# Reviewing nanobody mutations against a Dabb family protein

This site on a Dabb family protein from Desulfomicrobiaceae poses a mixed chemical problem. A binder must cover nonpolar patches on helices, pair with the backbone of a strand, and accommodate charged side chains around both.

Target sequence: MIGHIVMWTLKPEVDGKSAAENAAVMKSMLDALPTAIDVIQDFHVSTRMMATNMEVEVLLFSTFATEEDLDAYQRHPEHQKCVDFIRSVVASRKFVDYHF

Starting nanobody (VHH): QVQLQESGGGLVQPGGSLRLSCAASGDFDSIQTVGWYRQAPGHQRELVAVKLPLLGPSYTESVKGRFTISRDNARKMVYLQMNSLKPEDTAVYYCNARGVDTESPRVERYDYWGQGTQVTVSS

This is the structural model for those sequences.
């Protein structure tokens, strides 16, 4: 099993949209990916951090059966469309991929 | 539950156009993703078009620039506009709707299909 966790901070404003508005769009786009990408096993996007010692505005938690499945997810055309939007609004990205 | 009913298929000349319609009943608001698939005799069912929320649609290569998927949430309709039809577009076309529960990390997918509509492009 593979875990894939991503944490983003967003630009304060892009084309008149706030970070909070863009976080909501990001969540809405990402939340639909399991309908198109069958290798995703667990998938949750949060924009509401309860507590953190880091700057995090959007968090993704996801799991995959194998490293090949994670790679298929990352290369998937619908995922690539999400990445294109995310790149336009993201200030920073951190991630961890792990075995369990 | 969601039920899907396709219409608009038929016989058309090469270069012609058809508009397929897919009427949804039930909880269409729970559906994130809509699509069209097709199956020709002796072939596996293949993706034609898919539309996720807030993202541009995706098309199989052979229909790009000729077909357009659209969704009307107010009327609970999904459409496939098919232009410049070719004999190789002859198939049964299926409407597809997919949802996922986003309240839990565990992915649970809901997948609904219509019964299909025949499109025949004469040679």
């Amino acid at each position: 099993m593979i875990g894939h966790i991503v944490m983003w901070t967003l630009k304060p404003e892009v084309d008149g949209k706030s970070a909070a508005e863009n976080a909501a769009v990001m969540k809405s786009m990402l939340d639909a990916l399991p309908t198109a990408i069958d290798v995703i096993q667990d998938f949750h996007v949060s924009t509401r951090m309860m507590a953190t010692n880091m700057e995090v505005e959007v968090l993704l938690f996801s799991t995959f059966a194998t490293e090949e499945d994670l790679d298929a997810y990352q290369r998937h055309p619908e995922h690539q469309k999400c990445v294109d939007f995310i790149r336009s609004v993201v200030a920073s990205r951190k991630f961890v991929d792990y075995h369990f | 539950q969601v039920q899907l009913q396709e219409s608009g298929g038929g016989l058309v000349q090469p270069g012609g156009s058809l508009r397929l319609s897919c009427a949804a009943s039930g909880d269409f608001d729970s559906i994130q993703t809509v699509g069209w698939y097709r199956q020709a005799p002796g072939h596996q069912r293949e993706l034609v078009a898919v539309k996720l929320p807030l993202l541009g649609p995706s098309y199989t290569e052979s229909v790009k620039g000729r077909f357009t998927i659209s969704r009307d949430n107010a009327r609970k309709m999904v459409y496939l506009q098919m232009n410049s039809l070719k004999p190789e577009d002859t198939a049964v076309y299926y409407c597809n709707a997919r949802g996922v529960d986003t309240e839990s990390p565990r992915v649970e997918r809901y997948d609904y299909w219509g019964q299909g509509t025949q499109v025949t492009v004469s040679s």

All structures here were modeled, so every binding effect should be read as a prediction rather than a measurement. Numbering is sequential along each chain, not an antibody scheme.

Initially, the nanobody's CDR2 lay against the target's helices, from Val25 to Ala36 and from Glu78 to Cys82. CDR1 touched target Ala32 and Thr35, while CDR3 reached across Pro34 and Thr35 to the strand from Gln41 to His44. Each candidate carried one mutation and was compared with the running best.

## P57F

P57F in CDR2 scored far below the starting design. Pro57 had only grazed target Lys81, and the mutant could not be placed confidently. Proline may have mattered for the loop's shape more than for any contact.

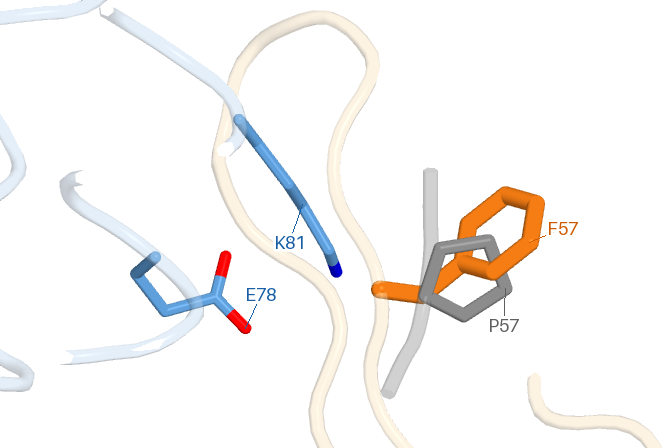
P57F is overlaid on the earlier pose near target Glu78 and Lys81, with the old side chain gray, the new one orange and target residues blue. These views use one predicted model apiece and draw its polar contacts as dashes; the text counts only contacts that most of the models share.

## P105I

With P105I in CDR3, predicted affinity was higher, and this candidate became the running best. Isoleucine retained proline's backbone hydrogen bond to target Phe43 and its packing against His44 and Phe61, and also reached Asp42. A larger, β-branched side chain probably suited this strand surface and its aromatic rings.

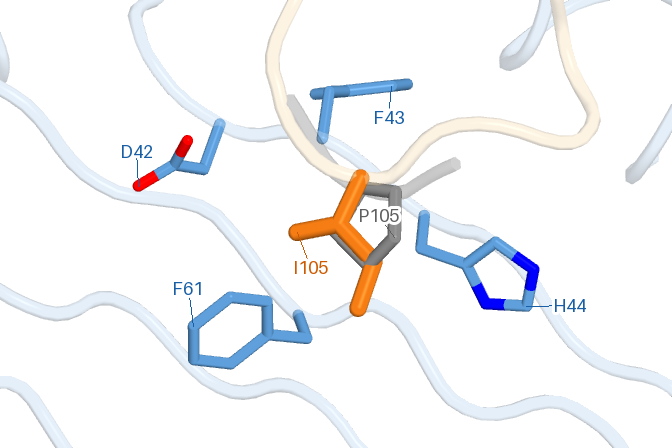
P105I is shown with target Asp42, Phe43, His44 and Phe61.

## V50K

V50K in CDR2 was predicted to be strongly deleterious. Valine had brushed target Glu78; lysine brushed Glu78 and Ala36 but formed no salt bridge. These faint contacts do not explain the drop, which may reflect a role for valine in supporting the loop.

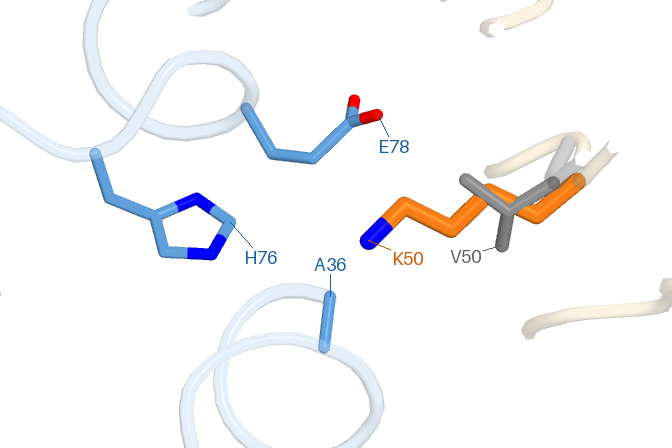
V50K is shown with target Ala36, His76 and Glu78.

## L52M

The CDR2 mutation L52M badly underperformed in silico. Methionine packed against the same target residues as leucine (Ala32, Leu33, Ala36 and Glu78), and binder Arg98 even gained a salt bridge to target Asp38. The contacts leave the loss unexplained, though branched leucine may have fitted more snugly than flexible methionine.

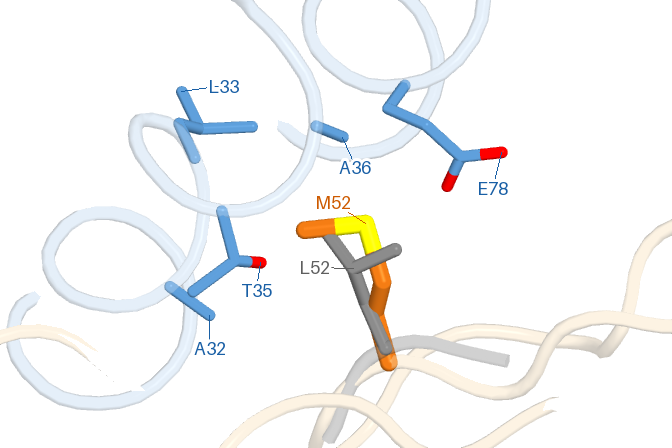
L52M is shown with target Ala32, Leu33, Thr35, Ala36 and Glu78.

## V100Q

Predicted binding was weaker with V100Q in CDR3. Glutamine kept valine's packing on target Pro34 and Thr35 and added a hydrogen bond to the Asp31 backbone. Elsewhere, binder Gln32 gained contact with target Thr35, while binder Leu54 lost target Val25. The new bond perhaps failed to repay the cost of placing a polar group over a largely nonpolar patch.

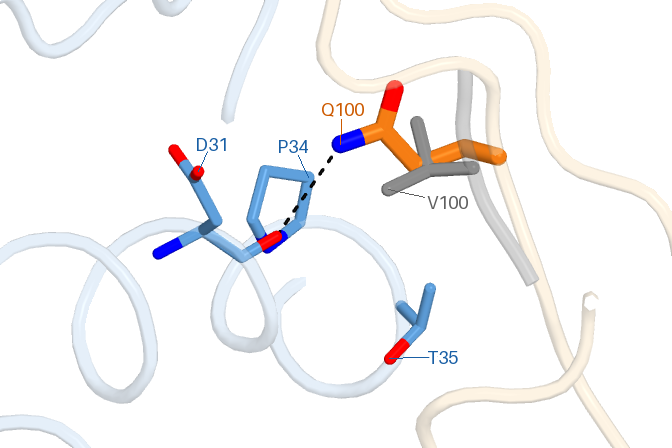
V100Q is shown with target Asp31, Pro34 and Thr35.

## V107I

V107I in CDR3 scored below the running best. Both side chains packed on target Pro34 and Gln41, but isoleucine traded Asp42 for Ile40 and Phe43 and lost the backbone hydrogen bond to Gln41. Binder Arg109 also lost its packing and salt bridge with target Asp38. The extra carbon may have pushed the loop off the strand.

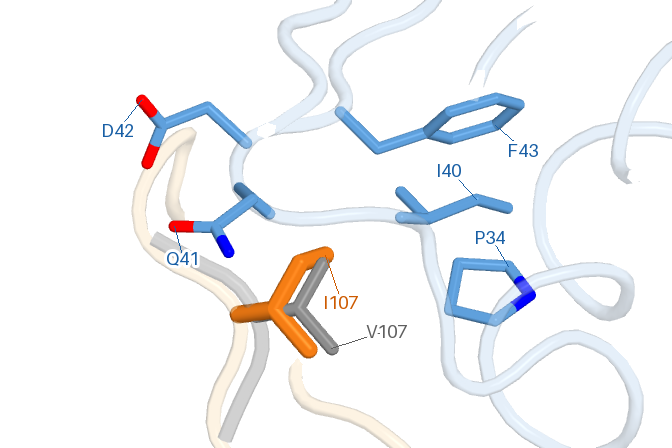
V107I is shown with target Pro34, Ile40, Gln41, Asp42 and Phe43.

## R98T

Predicted affinity was much lower for R98T in CDR3. Arginine had packed on target Thr35 and hydrogen-bonded to its backbone. Threonine kept only the packing, presumably being too short to make the bond.

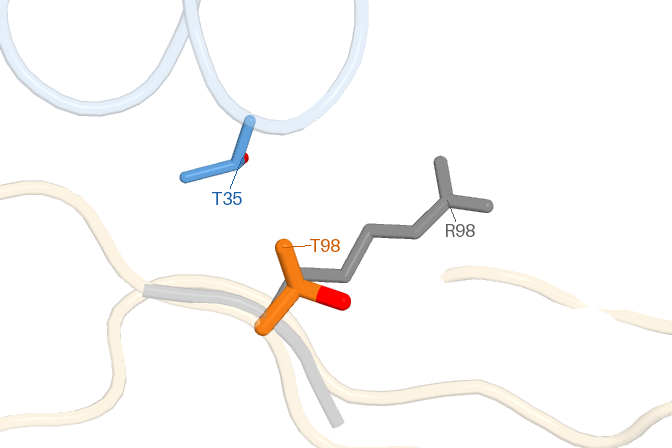
R98T is shown with target Thr35.

## R98L

R98L likewise scored far below the running best, and no reliable binding geometry emerged. Leucine's side chain cannot donate a hydrogen bond to target Thr35. Together, the two replacements suggested that this position needed arginine's long reach and polar tip.

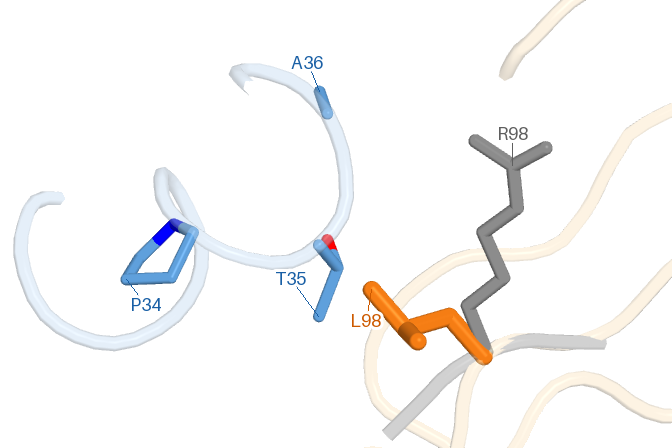
R98L is overlaid on the earlier pose near target Pro34, Thr35 and Ala36.

## L55Y

L55Y in CDR2 was predicted to be neutral and was not kept. Tyrosine preserved leucine's packing on target Met29, Lys81 and Cys82, adding contact with Leu33 and a hydrogen bond to the Met29 backbone. Binder Gln32, however, lost target Ala32. The space between the helices apparently accepted a ring without rewarding it.

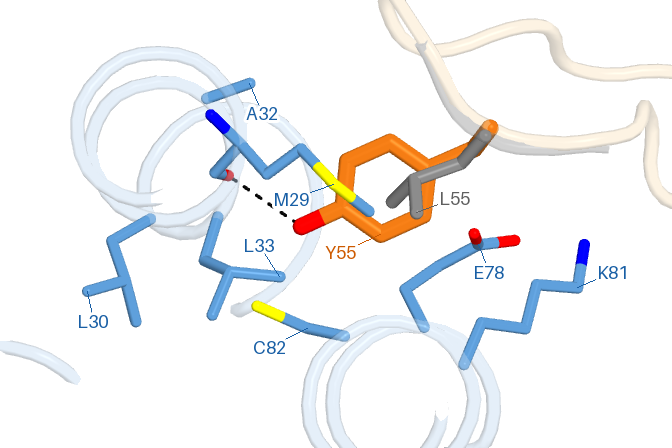
L55Y is shown with target residues including Met29, Leu33, Lys81 and Cys82.

## P53Q

P53Q in CDR2 outperformed the running best in silico and replaced it, joining P105I. Proline had simply packed on target Ala32. Glutamine kept that contact and hydrogen-bonded to both the side chain and backbone of Ser28, which binder Leu54 now also touched. An amide, able to donate and accept hydrogen bonds, likely suited this polar spot on the helix.

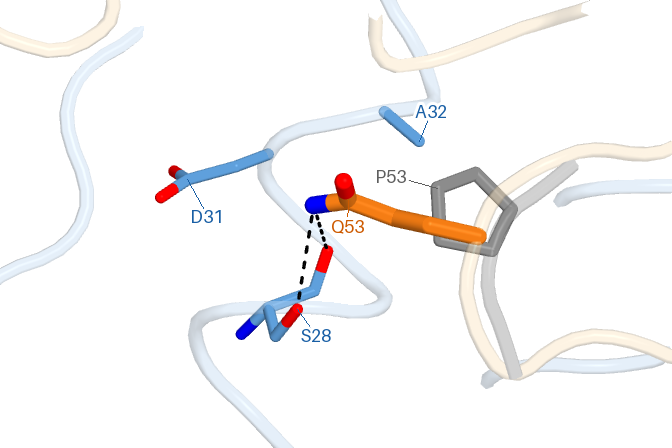
P53Q is shown with target Ser28, Asp31 and Ala32.

## S58T

S58T in CDR2 left predicted affinity about the same, so serine stayed. Either hydroxyl hydrogen-bonded to target Glu78 and Lys81. Binder Leu54 lost target Ser28, and binder Arg109 lost its salt bridge to target Asp38, at no evident net cost.

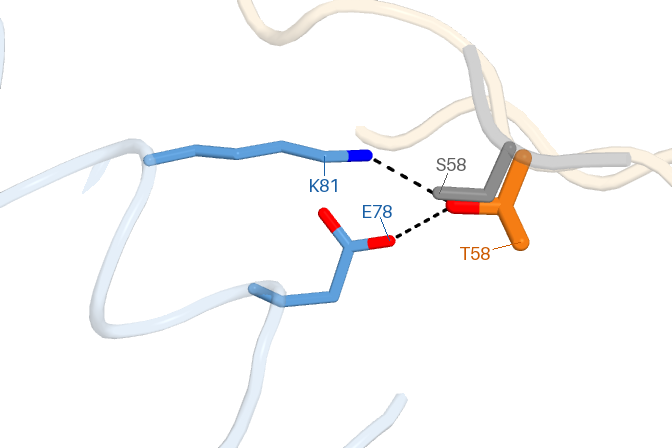
S58T is shown with target Glu78 and Lys81.

## Q53E

Q53E in CDR2 was predicted to be deleterious. Glutamate lost glutamine's hydrogen bonds to target Ser28 and only skimmed Met29 and Ala32; binder Leu54 also lost Ser28. A carboxylate cannot donate to a backbone carbonyl, and nearby target Asp31 may have repelled it.

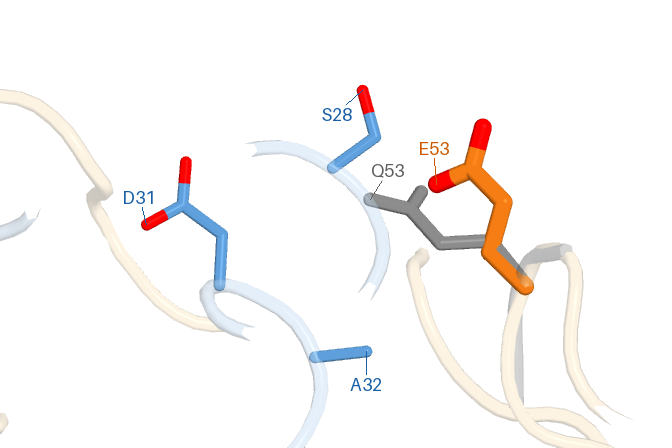
Q53E is shown with target Ser28, Asp31 and Ala32.

## G56R

Predicted binding was stronger with G56R in CDR2, which was carried forward alongside P105I and P53Q. Arginine preserved glycine's backbone hydrogen bond to target Lys81, packed against that residue and formed a salt bridge with Asp84. These additions probably outweighed the lost contact between binder Leu54 and target Ser28.

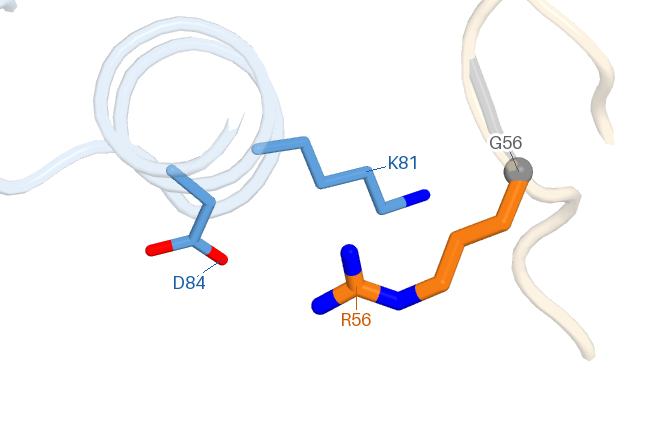
G56R is shown with target Lys81 and Asp84.

## V50A

V50A in CDR2 greatly underperformed the running best in silico. Alanine lost valine's light touch on target Glu78. Binder Ser58 lost its hydrogen bond to target Lys81, although binder Leu54 regained target Ser28. Since both a longer, charged residue and a smaller one fared poorly, valine may have braced CDR2.

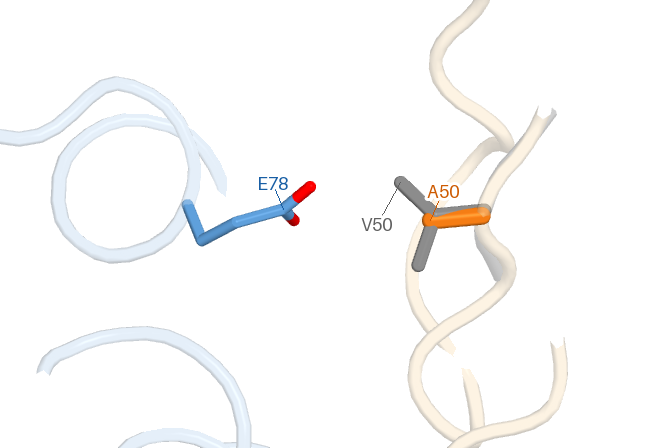
V50A is shown with target Glu78.

## V100E

For V100E in CDR3, predicted affinity was far lower. Valine had rested on target Pro34 and Thr35, whereas the mutant had no dependable pose. As with glutamine, a longer polar side chain seemed ill-suited here, and negative charge near target Asp31 may have compounded the problem.

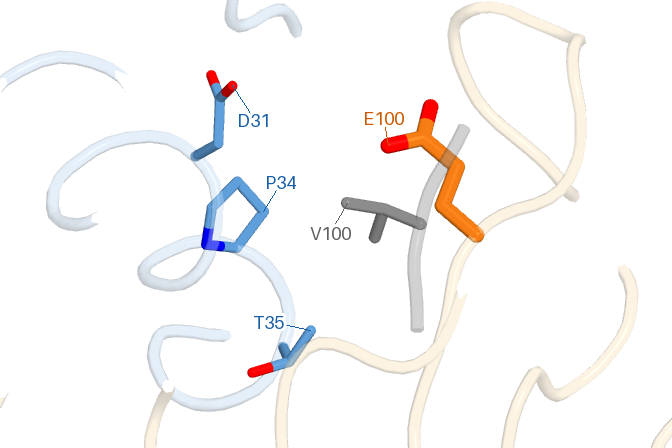
V100E is overlaid on the earlier pose near target Asp31, Pro34 and Thr35.

## T102R

T102R in CDR3 was predicted to be highly deleterious. Threonine had packed on target Asp31, but arginine made no lasting target contact despite its complementary charge. Binder Val100 also lost target Thr35, suggesting that the long side chain disturbed the loop.

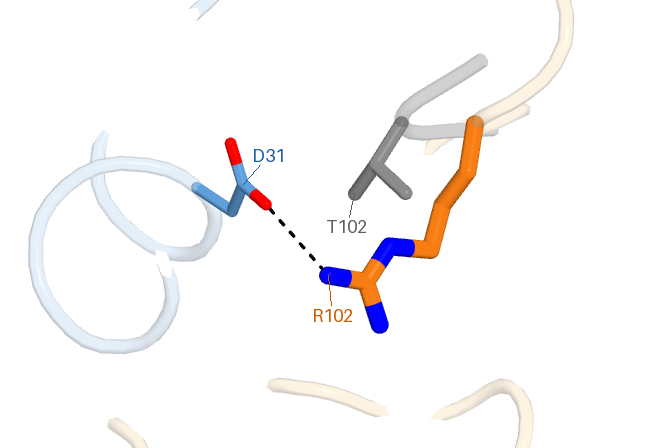
T102R is shown with target Asp31.

## The final design and what the target asks of a binder

The overall best combined P53Q, G56R and P105I. It scored far above the start, with a confidently predicted interface.

Final nanobody: QVQLQESGGGLVQPGGSLRLSCAASGDFDSIQTVGWYRQAPGHQRELVAVKLQLLRPSYTESVKGRFTISRDNARKMVYLQMNSLKPEDTAVYYCNARGVDTESIRVERYDYWGQGTQVTVSS

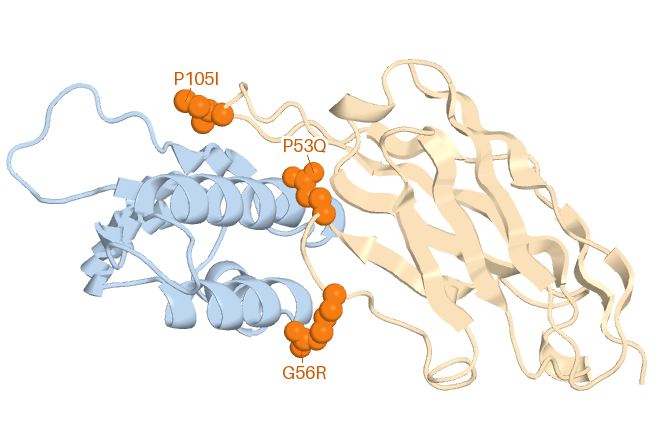
The final complex is shown with the target pale blue, the binder pale orange, and the P53Q, G56R and P105I side chains as orange spheres.

On the helices, the predictions favored a nonpolar CDR2 core with polar edges. Binder Leu52, Leu54 and Leu55 covered the patch around target Met29, Leu33 and Cys82, with tyrosine tolerated at 55. Around that core, the preferences were an amide at 53 for target Ser28, arginine at 56 for Asp84, and a small hydroxyl at 58 for Glu78 and Lys81.

In CDR3, they favored arginine at 98 for the target's Thr35 backbone and compact side chains at 100 and 102. Isoleucine at 105 and valine at 107 packed on the target strand while their backbones paired with it. Binder Arg106 and Arg109 met target Asp42 and Asp38, although neither was varied.

The predictions argued against acidic residues near target Asp31, methionine at binder position 52, extra bulk at 107, and replacing binder Val50 or Pro57 merely because they made little contact. Positive charge paid off in the models where it formed a salt bridge, and an acidic neighbor alone was not enough.